# Minibinder design review: HPr family phosphocarrier protein

The target is an HPr family phosphocarrier protein from Atopobiaceae.

Target sequence: MAEKSFQYMVTDAAGLHARPASDLSKFAKSLGSKVTLVKGDKRVDAKSVLMIMAAGVSQGNTVTFEVSGDDAEREAAELEEFCKQNL

Starting binder sequence: MEEEEEERELRELVRKMKRAIRYLIANGFDAEELIEEIIEYFEEYYTRNAEEYKRELLRFIRRLARR

In silico complex, binder last:
């Protein structure tokens, strides 16, 4: 099982609330890999809109995405591009 | 004392979840999907208060989804 992670600084003025959180969770659900959002000591399922919003990510915060699965390297790259375009 | 801190942290998480749920339902997000997420989250927790908080959140979602 492959694993790949990357860091991203959230630039959306809403942070990861409301629309950005919904968009992120839907994109993550399209991936076959397990996707974990890490902020500080909190690790939440990035496929869960509730957990993304509960993590409390604000504009300017840096988070880590951990992608685990057979296609983790490709899917982590796709997720990173998604973040750059939408978050 | 450590048990008290863990309960305080769980209560804080539940408050954050309720705020998020209220917002999402107000904006048309599917209540059944939120119910499934809550059930999945609490699957791995069997602390004394976790079952009560799970039920509270599910009841909250259902109340908000009603007319």
């Amino acid at each position: 099982m492959a694993e790949k992670s990357f860091q991203y600084m959230v630039t959306d003025a809403a942070g990861l609330h409301a629309r950005p959180a919904s968009d992120l969770s839907k994109f993550a659900k399209s991936l076959g890999s397990k996707v974990t959002l890490v902020k500080g000591d909190k690790r939440v399922d990035a496929k869960s809109v509730l957990m993304i919003m509960a993590a409390g990510v604000s504009q300017g915060n840096t988070v880590t995405f951990e992608v685990s699965g057979d296609d983790a390297e490709r899917e982590a790259a796709e997720l990173e591009e998604f973040c750059k375009q939408n978050l | 004392m450590e048990e008290e801190e863990e309960e305080r942290e769980l209560r804080e998480l539940v408050r954050k979840m309720k705020r998020a749920i209220r917002y999402l339902i107000a904006n048309g997000f599917d209540a059944e999907e939120l119910i499934e997420e809550i059930i999945e989250y609490f699957e791995e927790y069997y602390t004394r208060n976790a079952e009560e908080y799970k039920r509270e959140l599910l009841r909250f979602i259902r109340r908000l989804a009603r007319r």

All structures and outcomes here are computed predictions, untested by experiment.

## Y23M + E33R + E37G

In the starting binder, which is the first template, Y23 on helix 1 rests against target A18. On helix 2, E33 forms a salt bridge with target K29, and E37 hydrogen-bonds to target S48 and the backbone of L50.

With all three mutated, predicted binding is weaker, and the template stays. The variant cannot be placed reliably on the target. Arginine facing a lysine and glycine's lack of a side chain are both plausible costs, but their effects cannot be separated.

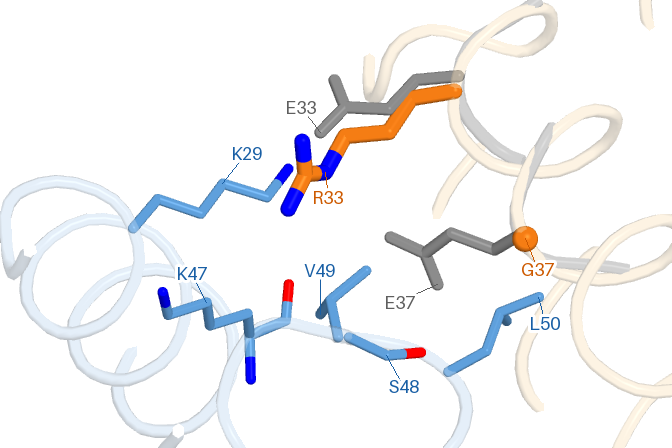
E37G and E33R are overlaid on the template's pose near target K29, S48 and L50, with old side chains gray, new ones orange and target residues blue. These views use one predicted model apiece and draw its polar contacts as dashes; a bond that most other predictions lack is treated as absent in the text.

## L34F + E37I + Y41W

These mutations all lie on helix 2, where L34 touches target L50, E37 bonds to target S48 and L50, and Y41 lies against target M51.

Predicted affinity decreases, and no dependable binding arrangement emerges. Isoleucine cannot make glutamate's side-chain hydrogen bonds, and the two larger aromatics may crowd the interface.

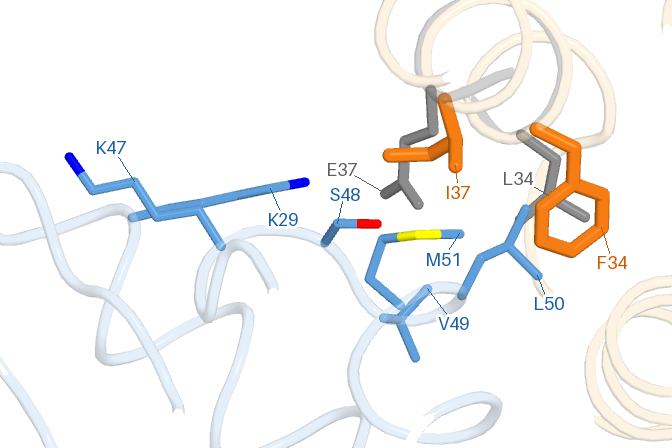
E37I and L34F are overlaid on the template's pose beside target S48, V49, L50 and M51.

## L34F

Here L34F comes alone, replacing the helix 2 leucine that contacts target L50.

The mutation is predicted to be harmful and is dropped. The variant's placement is uncertain, but a rigid ring may fit this spot less well than leucine. It could account for part of the previous variant's loss.

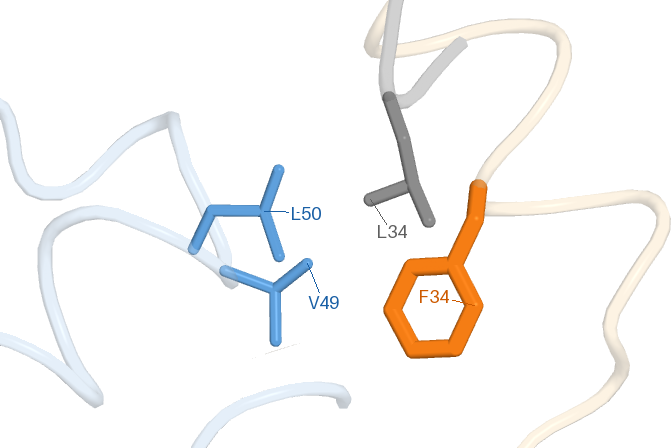
L34F is shown with target V49 and L50.

## E37N

Binder E37, the hydrogen-bond partner of target S48 and the L50 backbone, becomes a shorter, neutral asparagine.

Predicted binding is essentially unchanged, so the template keeps E37. The modelled complex is too uncertain to show whether the bonds survive, although the outcome suggests that the negative charge is dispensable.

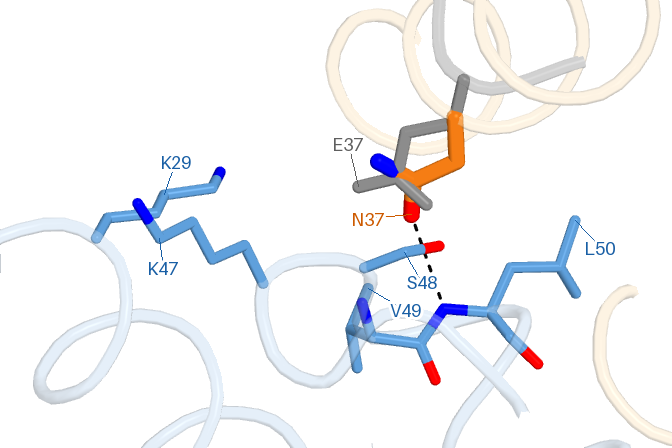
E37N is shown near target K29, S48, V49 and L50.

## M17E + Y23N + F29Y

On helix 1, M17 contacts target M51 and Y23 contacts target A18. F29, in the binder's loop, sits against target V49.

This more polar set reduces predicted binding and is not kept. There is no trustworthy pose to inspect. A charge beside target M51 is a likely burden, since burying a carboxylate means stripping away its water, but the other mutations may contribute.

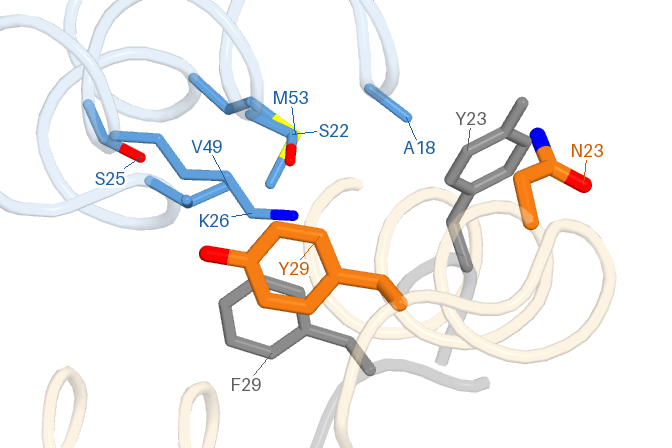
F29Y and Y23N are shown with target A18, S22, V49 and M53.

## E6I + E9R + E37Q

E6 and E9, early in helix 1, have no consistent contact with the target. E37 on helix 2 bonds to target S48 and the L50 backbone.

Predicted binding is much stronger, and this variant becomes the template. Q37 keeps both hydrogen bonds and also lies against target L50. R9 only grazes target D41, and I6 finds no lasting partner. Elsewhere, binder L13, M17 and Y23 gain contacts with target M51, L50 and M53, respectively, while binder L34 loosens from target L50.

Glutamine has glutamate's reach without its charge, which may make it easier to bury beside a leucine. The gain still belongs to the three mutations together, since none is isolated.

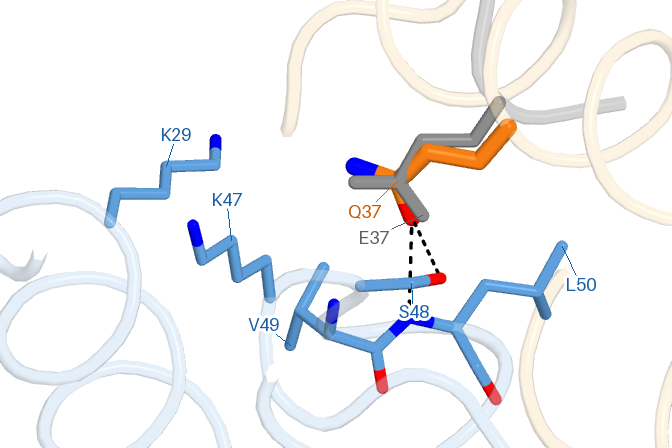
E37Q is shown near target K29, S48, V49 and L50.

## L13P

In the new template, L13 on helix 1 contacts target M51 and A54.

With proline there, predicted affinity decreases sharply, and the binder has no well-defined placement. Proline lacks the backbone NH that a helix needs for hydrogen bonding, so it probably distorts helix 1 as well as removing leucine's contacts. L13 stays.

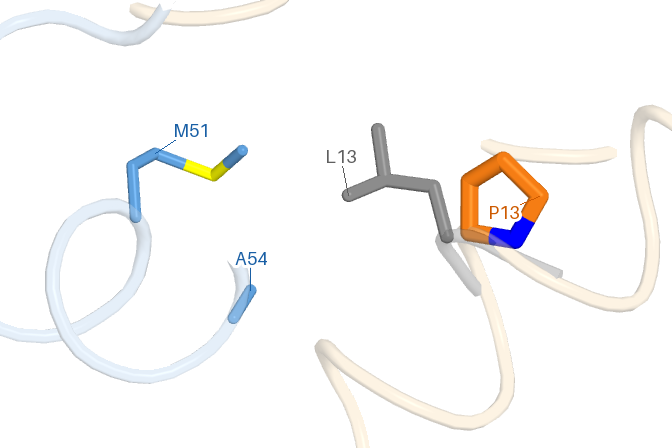
L13P is overlaid on the template's pose next to target M51 and A54.

## Y23T

Y23 on helix 1 spans target A18 and M53, and this variant trades its ring for a small threonine.

Predicted binding is improved, and Y23T joins the template. T23 keeps the contact with target M53 and gives up A18. The contacts alone do not explain the gain, though a smaller side chain may let the helix settle more comfortably.

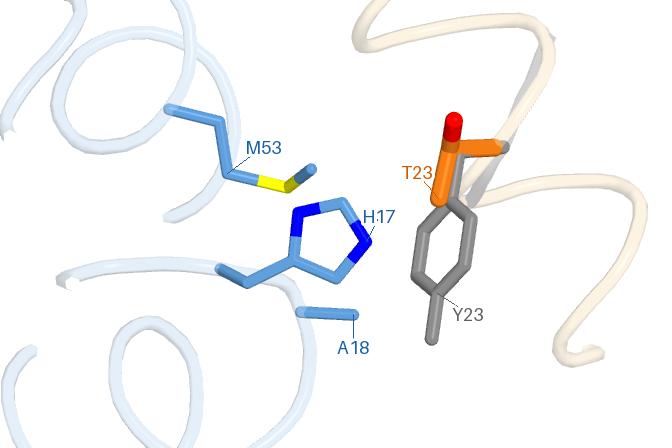
Y23T is shown with target H17, A18 and M53.

## K16Q + M17W + Q37H

On helix 1, K16 touches target A54 and lies near the like-charged target K42, while M17 meets target L50, M51 and A54. On helix 2, Q37 bonds to target S48 and the backbone of V49 and L50.

The combination is predicted to be very harmful, leaving no credible pose, and is discarded. Tryptophan may be too large for methionine's place, and histidine may not reproduce glutamine's bonding geometry. Either could mask any relief of charge repulsion by K16Q.

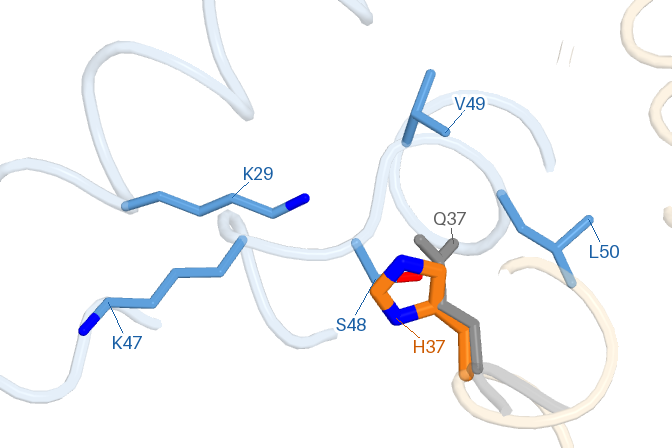
Q37H is overlaid on the template's pose beside target S48, V49 and L50.

## K16G

This mutation removes the helix 1 lysine side chain that touches target A54 and sits close to target K42.

Predicted binding is about the same, and the template keeps K16. G16 only brushes target A54. Either the lysine contributes little, or relieving its repulsion offsets the lost contact and glycine's poor helix propensity.

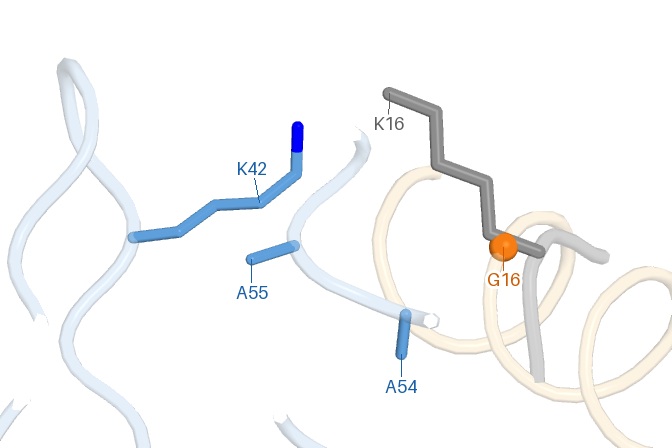
K16G is shown with target K42, A54 and A55.

## R9N + F29M + Y41D

R9 on helix 1 forms a salt bridge with target D41 in the current template. The binder's loop residue F29 covers target S22 and V49, and Y41 on helix 2 contacts target M51.

Predicted binding is weaker, and the variant is set aside. N9 has no stable contact, M29 only skims phenylalanine's partners, and the binder's new D41 hydrogen-bonds to target S48. Binder Q37 switches its bond from target S48 to K29. Binder M17 loses target M51, and binder L24 exchanges target L50 for A18, although binder L34 regains L50. The new contacts apparently fail to repay the lost salt bridge and the disturbed hydrophobic packing.

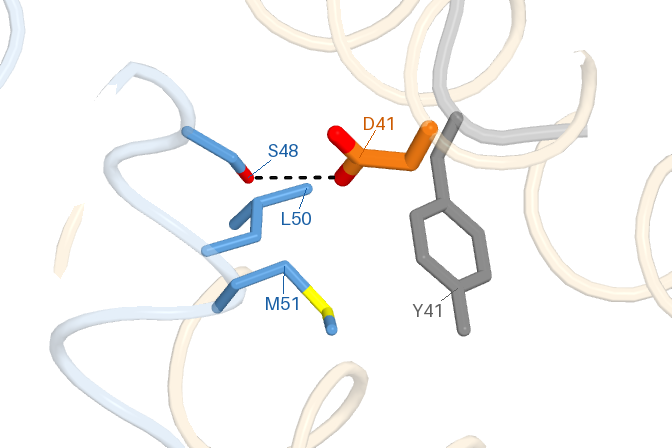
Y41D is shown near target S48, L50 and M51, with the template overlaid on the variant's pose.

## L24F

L24 on helix 1 nestles among target V49, L50 and M53. Phenylalanine keeps the position hydrophobic but enlarges it.

Predicted binding is greatly reduced, so L24 stays. No reliable complex is obtained. The likely reason is shape, as a leucine already touching these target side chains leaves little room for a ring.

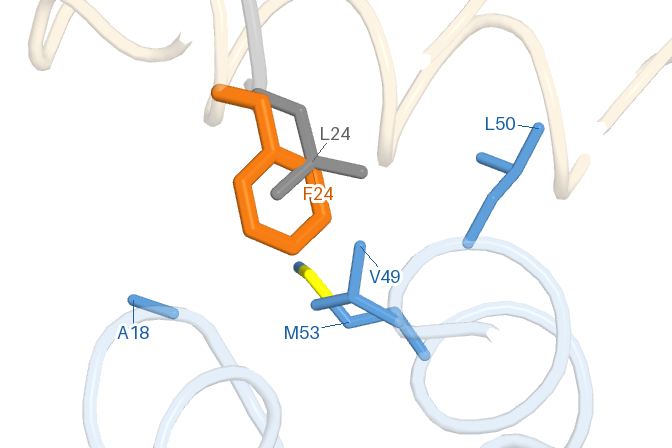
L24F is shown among target A18, V49, L50 and M53.

## R9H

Histidine replaces the helix 1 arginine that lies against target D41 and forms a salt bridge with it.

Predicted affinity decreases, and the template is retained. H9 makes no persistent target contact. Binder L24 picks up target A18, and binder E40 moves clear of the like-charged target D45, but these shifts do not compensate. Histidine, shorter and mostly neutral, probably gives up the salt bridge without offering a substitute.

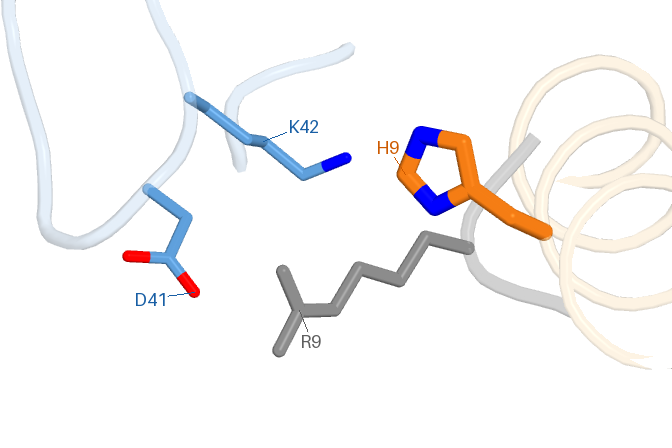
R9H is shown with target D41 and K42.

## R9Y + K16W + A20D

All three positions lie on helix 1. R9 pairs with target D41, K16 touches target A54 near K42, and A20 sits against target M53.

Predicted binding is far weaker, and the variant, whose pose is unresolved, is dropped. A20D is a reasonable suspect because it puts a charge where a methyl group meets methionine. The two aromatics cannot be judged separately here.

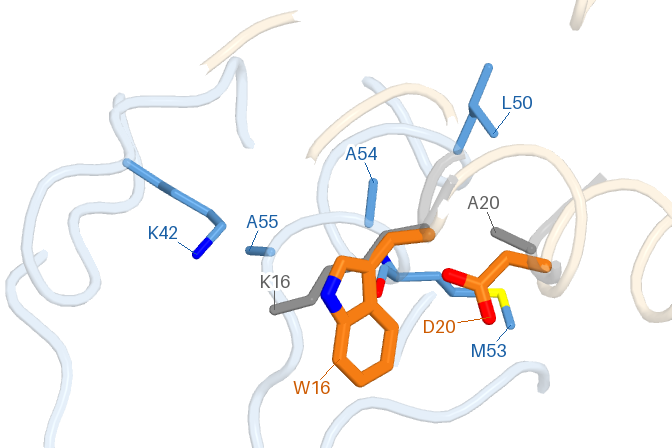
K16W and A20D are overlaid on the template's pose near target K42, M53 and A54.

## L34E + I38R + Y41V

On helix 2, L34 lightly touches target V49 and L50, I38 contacts target L50, and Y41 contacts target M51.

These mutations cause a large decrease in predicted affinity and are not kept. The new contacts cannot be assigned with confidence. Two charges around target L50 probably spoil its nonpolar surroundings and may also disturb packing between the binder's helices, while valine has much less reach than tyrosine.

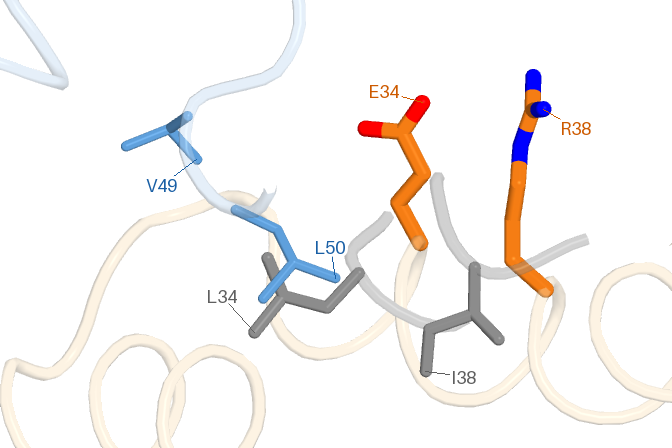
I38R and L34E are overlaid on the template's pose beside target V49 and L50.

## R9Y + L13M + N27L

Along helix 1, R9 makes its salt bridge with target D41, L13 now contacts target A54, and N27 just reaches target A18.

Predicted affinity increases, making this variant the template. Y9 lies against target D41 and K42 and hydrogen-bonds to the backbone of target R43. Binder M13 and K16 both settle against target K42, while L27 still only grazes target A18.

Broader contact with this target strand plausibly outweighs the lost salt bridge, though no single mutation can take the credit. R9Y also appeared with K16W + A20D, which suggests that those companions drove the earlier loss.

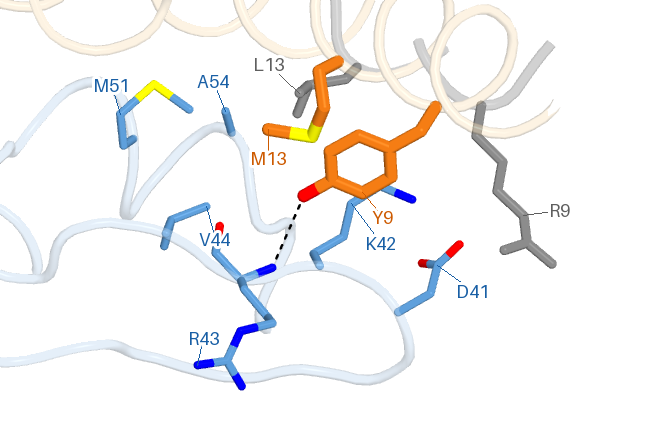
L13M and R9Y are shown with target D41, K42, R43 and A54.

## K16G + T23I + I38V

On helix 1, K16 contacts target K42 and A54, and T23 contacts target M53. I38 on helix 2 meets target L50.

Together the mutations are predicted to be harmless, but they bring no clear gain and are not adopted. I23 adds target H17 to its M53 contact, whereas G16 and V38 keep only glancing contacts with target A54 and L50, respectively. The salt bridge from binder E33 to target K29 disappears. Small gains and losses may cancel.

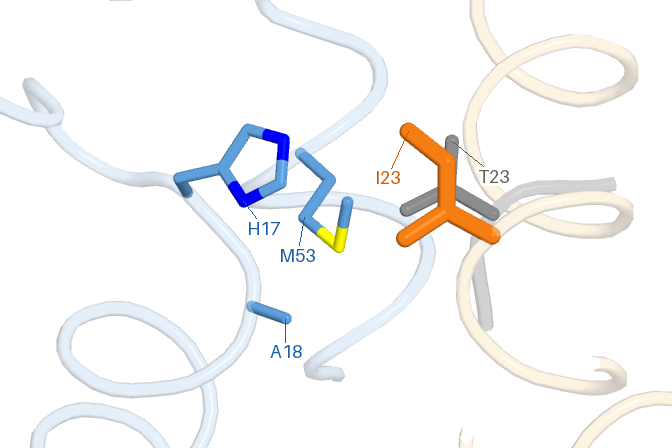
T23I is shown with target H17, A18 and M53.

## K16A

Alanine replaces the helix 1 lysine that rests against target K42 and A54.

Predicted binding is effectively unchanged, and the template stands. A16 keeps the contact with target A54 but not K42, and binder E33 again loses its salt bridge with target K29. Together with the glycine variants, this suggests that neither the lysine nor that bridge contributes much.

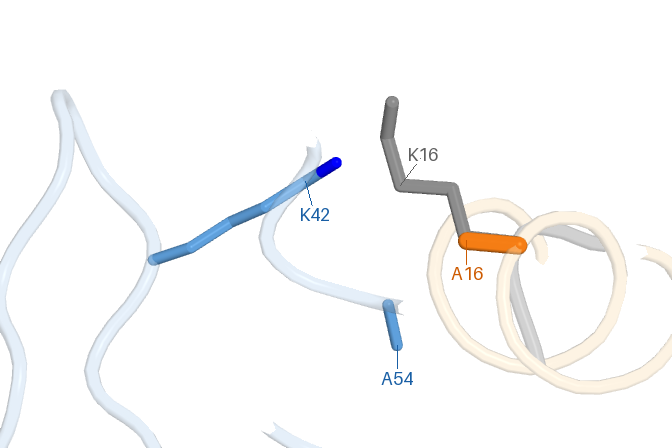
K16A is shown with target K42 and A54.

## E36R

This mutation reverses the charge of E36, a helix 2 residue with no regular partner on the target.

The swap is predicted to be neutral and is not carried forward. R36 likewise finds no partner, which probably explains the tolerance. Binder I38 loses its contact with target L50, for no evident reason.

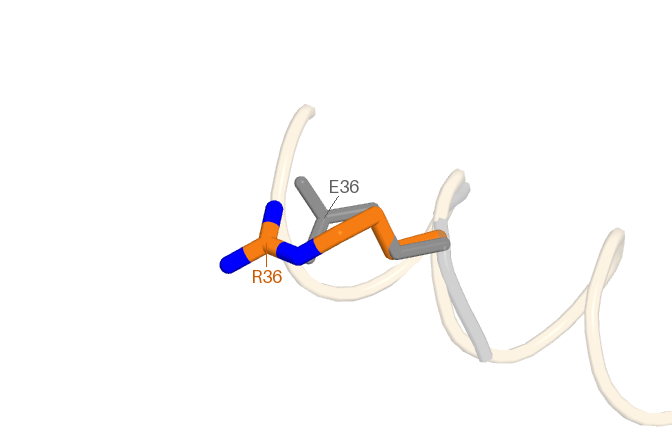
E36R is shown with no target residue close enough to be drawn.

## The final design and what the target wants

The best design overall is the template produced by R9Y + L13M + N27L. Relative to the start it carries E6I + E9Y + L13M + Y23T + N27L + E37Q. Its predicted binding is much stronger, and its interface is modelled with confidence.

Final binder sequence: MEEEEIERYLREMVRKMKRAIRTLIALGFDAEELIEQIIEYFEEYYTRNAEEYKRELLRFIRRLARR

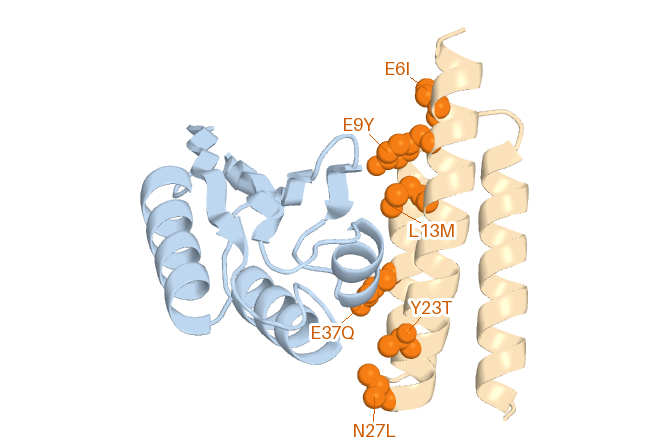
The whole final complex is shown with the target pale blue, the binder pale orange and side chains that differ from the start as orange spheres.

The predictions favor a closely fitted nonpolar surface over target V49, L50, M51 and M53. Binder M17, A20, I21, L24, F29, I38 and Y41 supply it. Leucine is preferred to phenylalanine at binder positions 24 and 34, and threonine to tyrosine at 23. The case for methionine at 17, alanine at 20 and aromatics at 29 and 41 rests on contacts and combined mutations, and I21 is never varied.

Beside this patch, the predictions favor glutamine at binder position 37, bonding to target S48 and the backbone of V49 and L50, although its gain comes alongside two other mutations. Binder position 9 appears to need a side chain that reaches the target around D41. Arginine does so with a salt bridge, and tyrosine, accompanied by M13 and L27, fares better while also engaging target K42 and R43. Binder position 16 tolerates small residues, and position 36 tolerates a charge reversal.

The predictions argue against proline within helix 1 and extra aromatic bulk near target V49 and L50. Every variant that puts a charge at binder position 17, 20, 34, 38 or 41 also has weaker predicted binding, always in company with other mutations, so that face is best kept nonpolar.